# Mutating a minibinder against a Nif11 domain-containing protein

The target was a Nif11 domain-containing protein from Actinomycetes.

Target sequence: MTQTAVSSFTAQQVAEAEKAAQTLEALVARLGSDESFAAALKDKPRKTLADAGIVIEKESMESLMLVDAERFDRACELLFDLVDSDFLITMSTPSCG

Starting binder sequence: MPPIKINYKGGDEKLKKYAKKRAILIALFLSGGDSEDIDIDMEYEKIDDEEYVDGEIYYYKNGKEDYFKYREKIDDEGKITKIEIN

Folding the sequences together gives this model.
């Protein structure tokens, strides 16, 4: 009788997770090696991401968060400076659509 | 530049722990820096000794509206102990 632990993800899930993780980690590395990019990203994060074409597909984001939540958490912590701006955060009543 | 709006249910502005920042980062990367509005609905729940945050992010990508839903289980410091999707 063999019990299988819930430890297996498909190869595709692992590959998608790796793509998302590499995108995040490449961004972190670029912040350390490219001063003008780092300054632009901190000043205008949304514009800088758009200009650089940096995007993570929903499927890849899901896979990273499921497969390796700790890696996701660590990458986010390294990027928290991007979202410390009061301009980006509004605490308000529910949005109307 | 429209701001990112966060609507909290069951929580308050004292919830400026990692969960809020993670939701904003997820939204930024899913949208690819699209300049359209981002709306984040978050629900904080404490059930017995376990804390959960449900996130639902409405964003645009290439002018097309979409959403992303997730649940995270967090510890007392707001760090992730587990992620659930679906």
């Amino acid at each position: 009788m063999t019990q299988t632990a819930v430890s297996s993800f498909t190869a595709q899930q692992v590959a998608e997770a790796e793509k998302a993780a590499q995108t995040l980690e490449a961004l972190v590395a670029r912040l350390g090696s490219d001063e003008s990019f780092a300054a632009a990203l901190k000043d205008k994060p949304r514009k800088t991401l758009a200009d650089a074409g940096i995007v993570i597909e929903k499927e890849s984001m899901e896979s990273l968060m499921l497969v390796d939540a700790e890696r996701f958490d660590r990458a986010c912590e390294l990027l928290f400076d991007l979202v410390d701006s009061d301009f980006l955060i509004t605490m308000s009543t529910p949005s109307c659509g | 530049m429209p701001p990112i709006k966060i609507n909290y249910k069951g929580g308050d502005e004292k919830l400026k722990k990692y969960a809020k920042k993670r939701a904003i980062l997820i939204a930024l990367f899913l949208s690819g820096g699209d300049s359209e509005d981002i709306d984040i609905d978050m629900e904080y729940e404490k059930i017995d000794d376990e804390e959960y945050v449900d996130g639902e992010i409405y964003y645009y990508k290439n002018g097309k509206e979409d959403y992303f839903k997730y649940r995270e289980k967090i510890d007392d410091e707001g760090k992730i102990t587990k992620i659930e999707i679906n």

All structures and binding changes here were computed, and none was confirmed by measurement.

## The binder's helix and the strands around it

The first variant changed the binder's arginine 22 to phenylalanine and aspartate 66 to tyrosine, and computationally it looked like a downgrade from the baseline, the starting design. On the helix, Arg22 had formed a salt bridge with the target's Asp73 while lying against Cys76 and Phe80. Phenylalanine reached the target's Phe72 and Cys76 but offered no charge. On the fourth strand, Asp66 had paired with the target's Lys58, whereas tyrosine found no lasting partner. Either broken charge pair could explain the loss.

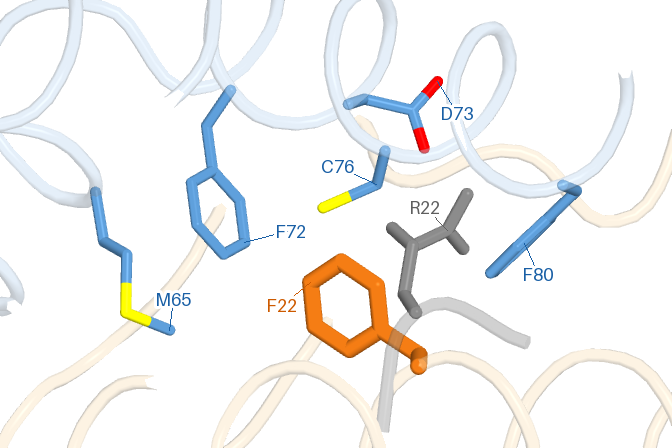
Arginine 22 to phenylalanine, with the old side chain in gray, the new one in orange, and target residues including Phe72, Asp73, Cys76 and Phe80 in blue. Dashes in these pictures mark polar contacts in a single prediction; the text goes by what most predictions agree on, which may be fewer bonds.

For aspartate 39 to valine, the predicted change in binding was essentially none. Neither residue at this second-strand position held a contact with the target, so removing the charge disturbed no pairing.

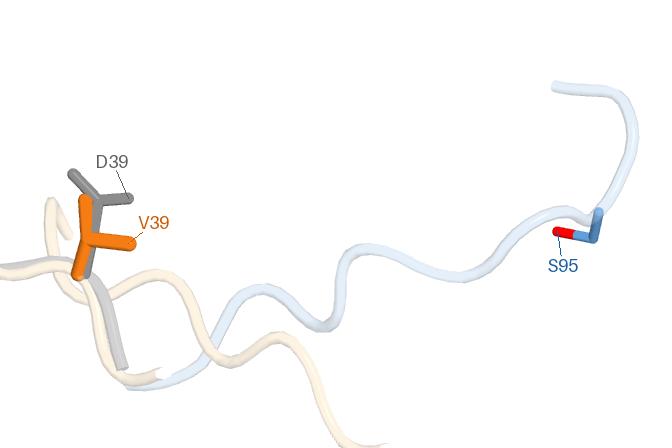
Aspartate 39 to valine, shown with the target's Ser95.

Carrying arginine 22 to alanine and tyrosine 70 to phenylalanine, the binder was predicted to bind worse than the baseline. Alanine gave up the salt bridge to the target's Asp73 and only grazed Phe80. On the fourth strand, Phe70 did not keep tyrosine's contact with the target's Met65, and the binder shifted as a whole. Both replacements of Arg22 had now accompanied a loss, suggesting that its charge and reach mattered, though neither was tested alone.

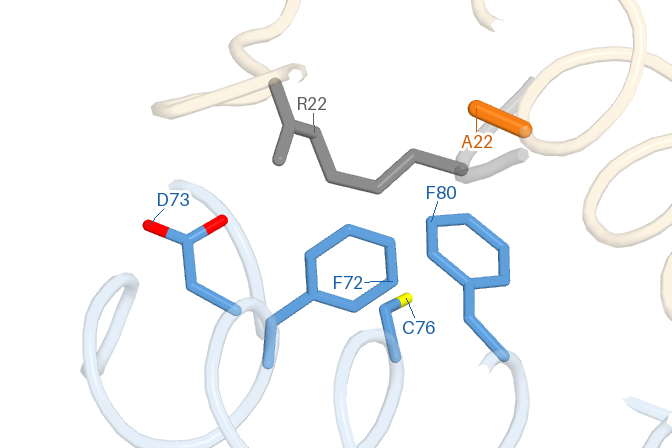
Arginine 22 to alanine, near the target's Phe72, Asp73, Cys76 and Phe80.

With lysine 5 to arginine and leucine 28 to methionine, modelled binding was about the same. Lys5, on the first strand, had only brushed the target's Thr90, and arginine made no stable contact. On the helix, Leu28 had rested against the target's Arg46. Methionine kept that contact and extended to Pro45 and Leu49, apparently an adequate nonpolar substitute with no net benefit.

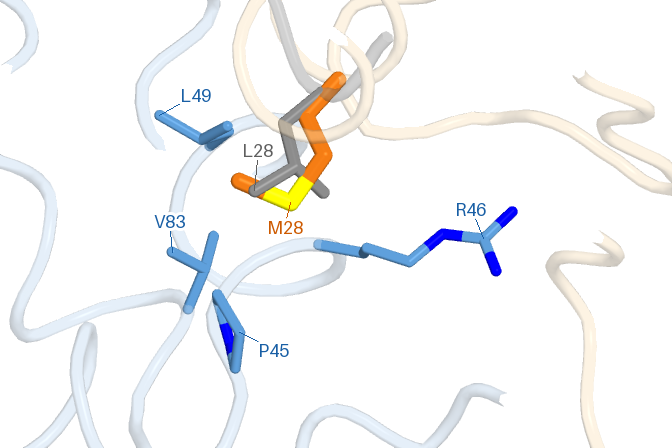
Leucine 28 to methionine, with the target's Pro45, Arg46, Leu49 and Val83.

The predicted effect of isoleucine 26 to phenylalanine together with glycine 32 to tyrosine was strongly negative. Ile26 had fitted against the target's Met61, Met65 and Phe72, and the larger ring lost Met61. Gly32, in the loop after the helix, had lain close to the target's Leu49, Ala50, Ile54 and Val55. Tyrosine settled against Val55, but the backbone hydrogen bond between the binder's Phe29 and the target's Ile56 disappeared. Added bulk at either position may have pushed the backbones apart.

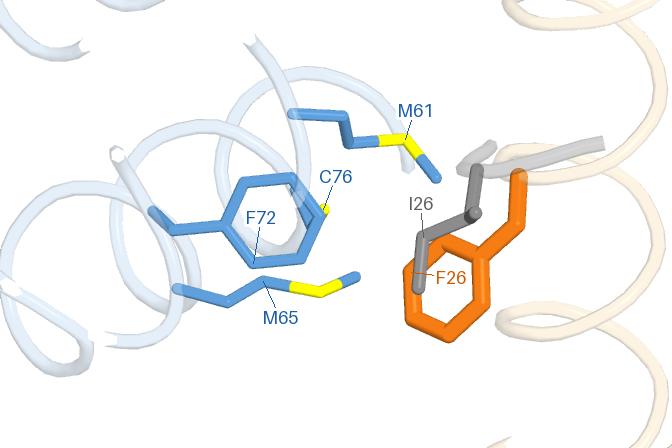
Isoleucine 26 to phenylalanine, beside the target's Met61, Met65, Phe72 and Cys76.

Introduced into the baseline, tyrosine 8 to glutamate and tyrosine 59 to methionine produced no net change in computed binding. Both were peripheral strand positions: Tyr8 had no regular partner, Tyr59 only skimmed the target's Lys58, and neither replacement engaged the target. Elsewhere, the binder's Ser35 took over from Asp34 and Glu36 in hydrogen bonding to the target's Arg46.

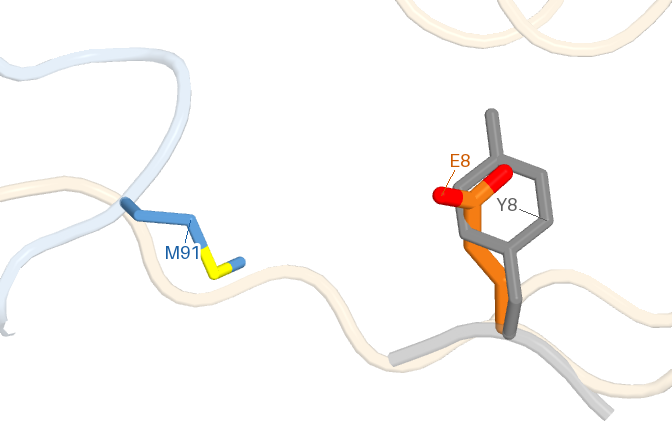
Tyrosine 8 to glutamate, shown with the target's Met91.

Checked computationally, glutamate 13 to aspartate with isoleucine 83 to threonine looked like a wash. Helix position 13 stayed out of the interface. On the fifth strand, Ile83 had touched the target's Met65 and Ala69. Threonine lost Ala69 but stayed against Met65 and hydrogen bonded to its backbone, which may have compensated for the smaller nonpolar surface.

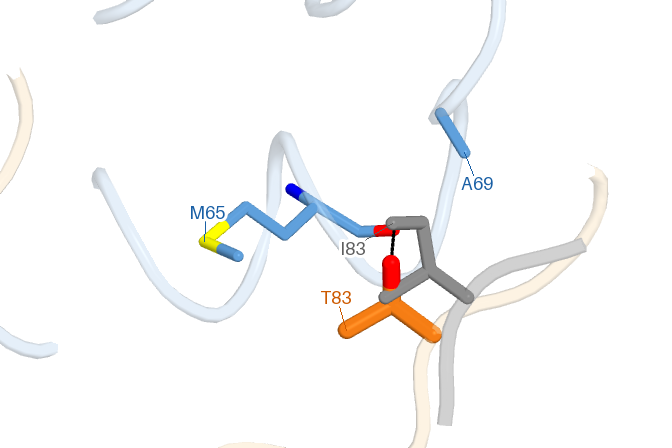
Isoleucine 83 to threonine, next to the target's Met65 and Ala69.

Phenylalanine 29 to isoleucine registered no real change in predicted binding. From the helix, Phe29 had reached into a hydrophobic pocket formed by the target's Leu24, Leu27, Ile54, Ile56 and Leu79. The shorter isoleucine instead met Val55, Ile56 and Met61, and it preserved the backbone hydrogen bond to Ile56. The pocket evidently did not require an aromatic ring.

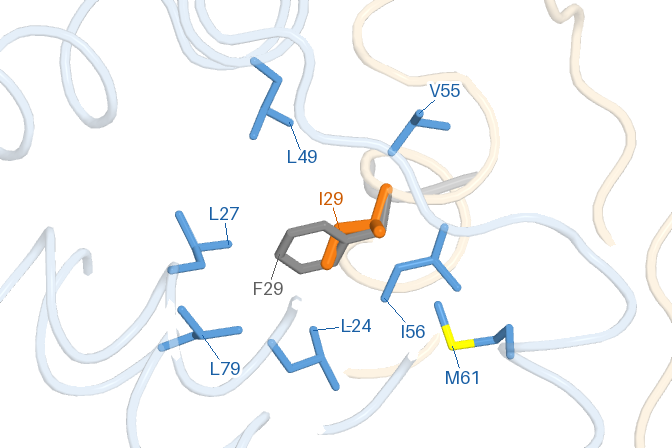
Phenylalanine 29 to isoleucine, among the target's Leu24, Leu27, Val55, Ile56, Met61 and Leu79.

## The target's tail and its Met65 helix

Carrying isoleucine 6 to phenylalanine, the binder was expected to bind like the baseline. Ile6, on the first strand, had made only glancing contact with the target's tail from Ile89 to Ser92. Phenylalanine merely brushed Ser92, so its extra surface went largely unused.

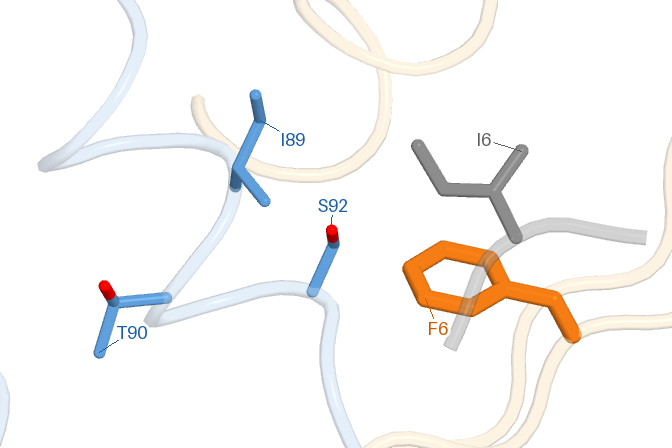
Isoleucine 6 to phenylalanine, alongside the target's Ile89, Thr90 and Ser92.

With proline 2 to histidine and phenylalanine 68 to isoleucine, predicted binding was better, and this variant became the baseline. Near the binder's N terminus, His2 kept the backbone hydrogen bond that proline had made with the target's Arg46. On the fourth strand, Phe68 had spread across the target's Lys58, Met61, Glu62 and Met65, while isoleucine touched just Glu62 and Met65. The binder's Ile80 gained a backbone hydrogen bond to the target's Asp73, but Ile26 and Ile80 also lost some nonpolar contact.

A compact, β-branched residue suits a strand and may have seated it better against the target's helix. Still, the contacts did not clearly explain the gain, and neither mutation could be credited alone.

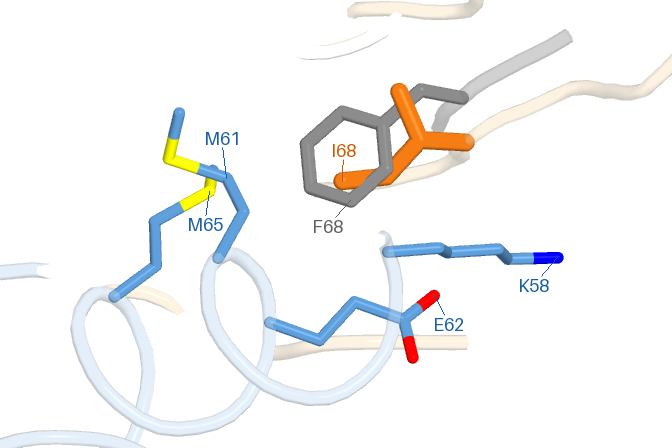
Phenylalanine 68 to isoleucine, facing the target's Lys58, Met61, Glu62 and Met65.

The computed effect of isoleucine 4 to aspartate was neutral. In the new baseline, this first-strand residue was only loosely associated with the target's Arg46 and Met91, and aspartate was similarly loose beside Ser92. A charge is usually costly when buried, so the tolerance suggested a fairly exposed position.

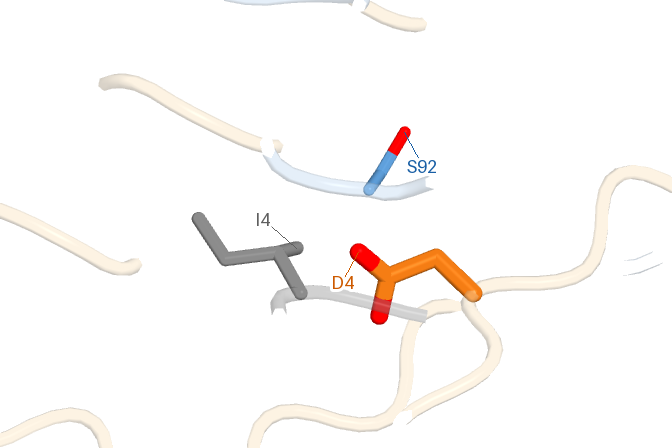
Isoleucine 4 to aspartate near the target's Ser92, with the old binder laid onto the new pose.

Putting isoleucine 38 to methionine into the baseline brought no net change in predicted binding. Both side chains at this second-strand position just grazed the target's Arg46, and methionine's added reach found nothing more to hold.

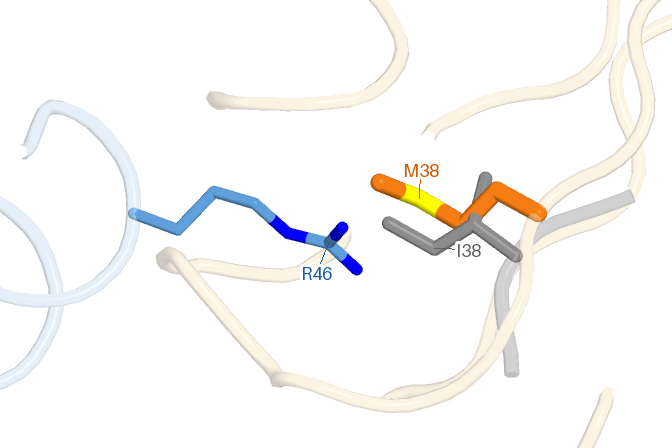
Isoleucine 38 to methionine, beside the target's Arg46.

## The helix face and its adjoining loop

In the models, leucine 30 to alanine combined with glycine 32 to tyrosine looked like a major downgrade. Leu30 had leaned on the target's Lys58 and Met61, and alanine reached neither. Tyr32 again lay against the target's Val55, this time adding a hydrogen bond to Glu57, and again the backbone bond from the binder's Phe29 to the target's Ile56 was lost.

Both Tyr32 variants therefore shared a large predicted loss and the same broken bond. My inference is that this loop needed glycine's small size or backbone freedom, although the accompanying mutations could have contributed each time.

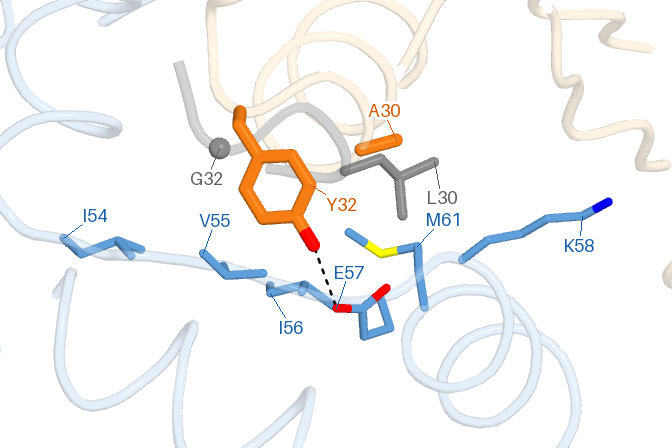
Glycine 32 to tyrosine and leucine 30 to alanine, with the target's Ile54 through Lys58 and Met61.

For lysine 20 to arginine, the calculations reported no appreciable binding change. Lys20, on the helix, had made only marginal contact with the target's Ser92. Arginine kept the positive charge and found no consistent partner, so little was at stake.

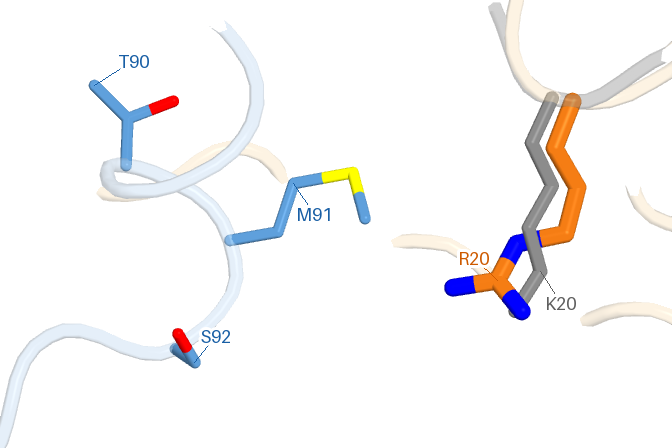
Lysine 20 to arginine, near the target's Thr90, Met91 and Ser92.

Carrying leucine 28 to asparagine, the binder was predicted to bind less well than the baseline. Asparagine replaced leucine's packing against the target's Arg46 with a hydrogen bond to the same residue. Since methionine had been tolerated here, the position seemed to prefer nonpolar bulk. A polar amide must shed water to enter an interface, and its new bond may not have repaid that cost.

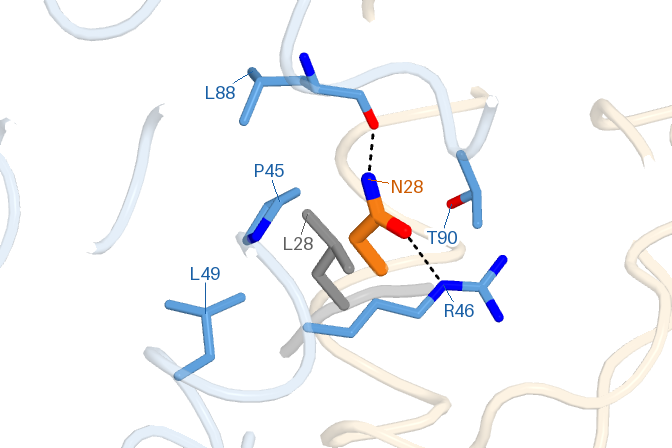
Leucine 28 to asparagine, with the target's Pro45, Arg46, Leu49, Leu88 and Thr90.

Under the isoleucine 24 to valine mutation, modelled binding was largely unaffected. Ile24 had reached from the helix to the target's Leu88, and valine, one carbon shorter, lost that contact. It apparently contributed little.

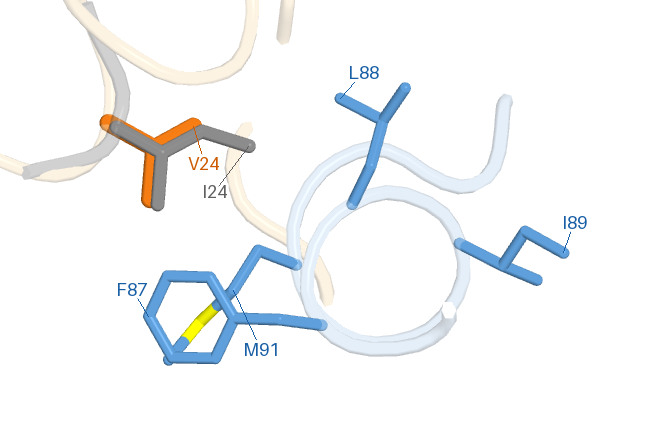
Isoleucine 24 to valine, near the target's Phe87, Leu88, Ile89 and Met91.

The predicted effect of phenylalanine 29 to methionine was positive, and the variant became the new baseline. Methionine retained the ring's contacts with the target's Leu27, Ile54, Ile56 and Met61, along with the backbone hydrogen bond to Ile56, while giving up Leu24 and Leu79. The binder's Lys21 also gained a salt bridge to the target's Asp86.

Isoleucine had been neutral here on the earlier baseline, so simply removing the ring was probably not enough. Methionine's long, unbranched chain may have adapted to the pocket better than either a rigid ring or a short branch.

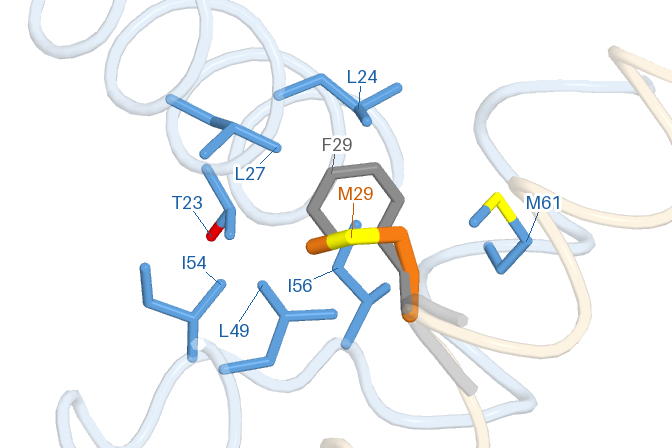
Phenylalanine 29 to methionine, among the target's Leu24, Leu27, Ile54, Ile56 and Met61.

## Along the target's acidic helices

Added to this baseline, tyrosine 18 to arginine and isoleucine 80 to valine produced no net change in expected binding. On the helix, Arg18 traded tyrosine's contact with the target's Phe80 for salt bridges to Asp73 and Glu77. In a loop, Val80 preserved isoleucine's packing and backbone hydrogen bond with the target's Asp73 and added Ala69. Meanwhile, the binder's Ile6 lost its backbone pairing with the target's Thr93 and Ser95, so gains and losses may have cancelled.

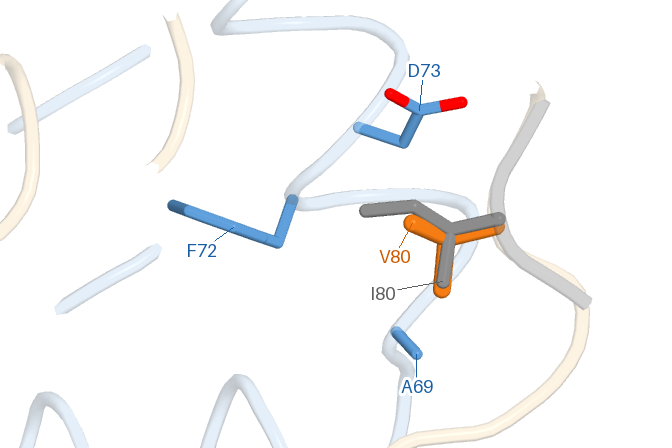
Isoleucine 80 to valine, beside the target's Ala69, Phe72 and Asp73.

Checked computationally, asparagine 7 to threonine with isoleucine 85 to tyrosine looked like a downgrade. Asn7, on the first strand, had touched the target's Ser95, and threonine did not. On the fifth strand, Ile85 had sat against the target's Glu62 and Met65. Tyrosine hydrogen bonded to Glu62 but left Met65, and the binder's Ile80 lost its backbone bond to the target's Asp73. The ring may have fitted poorly, though the mutation at position 7 could also have been responsible.

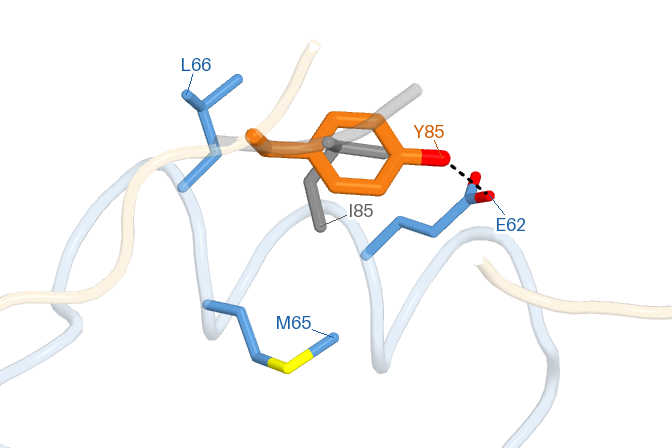
Isoleucine 85 to tyrosine, facing the target's Glu62, Met65 and Leu66.

## The whole interface

The best design overall carried proline 2 to histidine, phenylalanine 29 to methionine and phenylalanine 68 to isoleucine. It was predicted to bind better than the starting design, with a confidently modelled interface.

Final binder sequence: MHPIKINYKGGDEKLKKYAKKRAILIALMLSGGDSEDIDIDMEYEKIDDEEYVDGEIYYYKNGKEDYIKYREKIDDEGKITKIEIN

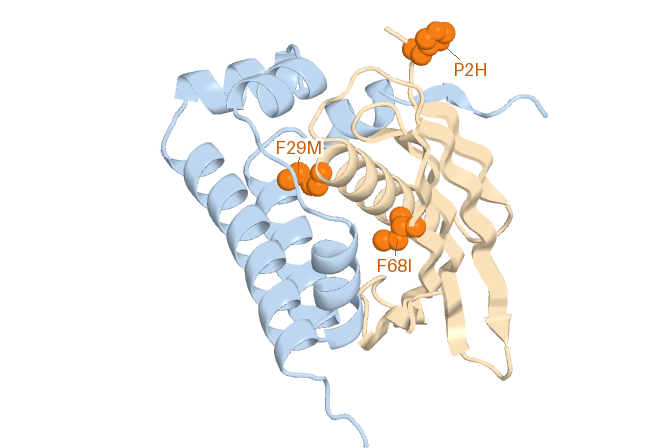
The final complex, with the target in pale blue, the binder in pale orange and the side chains that differ from the start as orange spheres.

The predictions favored a nonpolar helix face on the binder, built from Leu25, Ile26, Leu28, Met29 and Leu30. Position 29 did best with flexible methionine in the target's pocket around Leu27, Ile54, Ile56 and Met61, with its backbone bonded to Ile56. Position 28 accepted leucine or methionine, and the adjoining loop fared best with glycine at 32.

On the binder's sheet, the models favored compact aliphatic residues at 68 and 85 against the target's Glu62 and Met65, with Ile68 arriving alongside His2. They also supported keeping the binder's Arg22 near the target's Asp73 and Phe80, and its Asp66 paired with the target's Lys58, although that evidence came from double mutants. The binder's first strand paired with the target's tail through its backbone and tolerated varied side chains at 4, 5, 6 and 8.

The predictions argued against bulk at binder position 32, asparagine at 28 and, less certainly, aromatic rings at 26 or 85 and alanine at 30. New side-chain hydrogen bonds appeared in several variants predicted to bind worse, so the models favored preserving close nonpolar fit and the backbone bond to the target's Ile56 over adding polar contacts.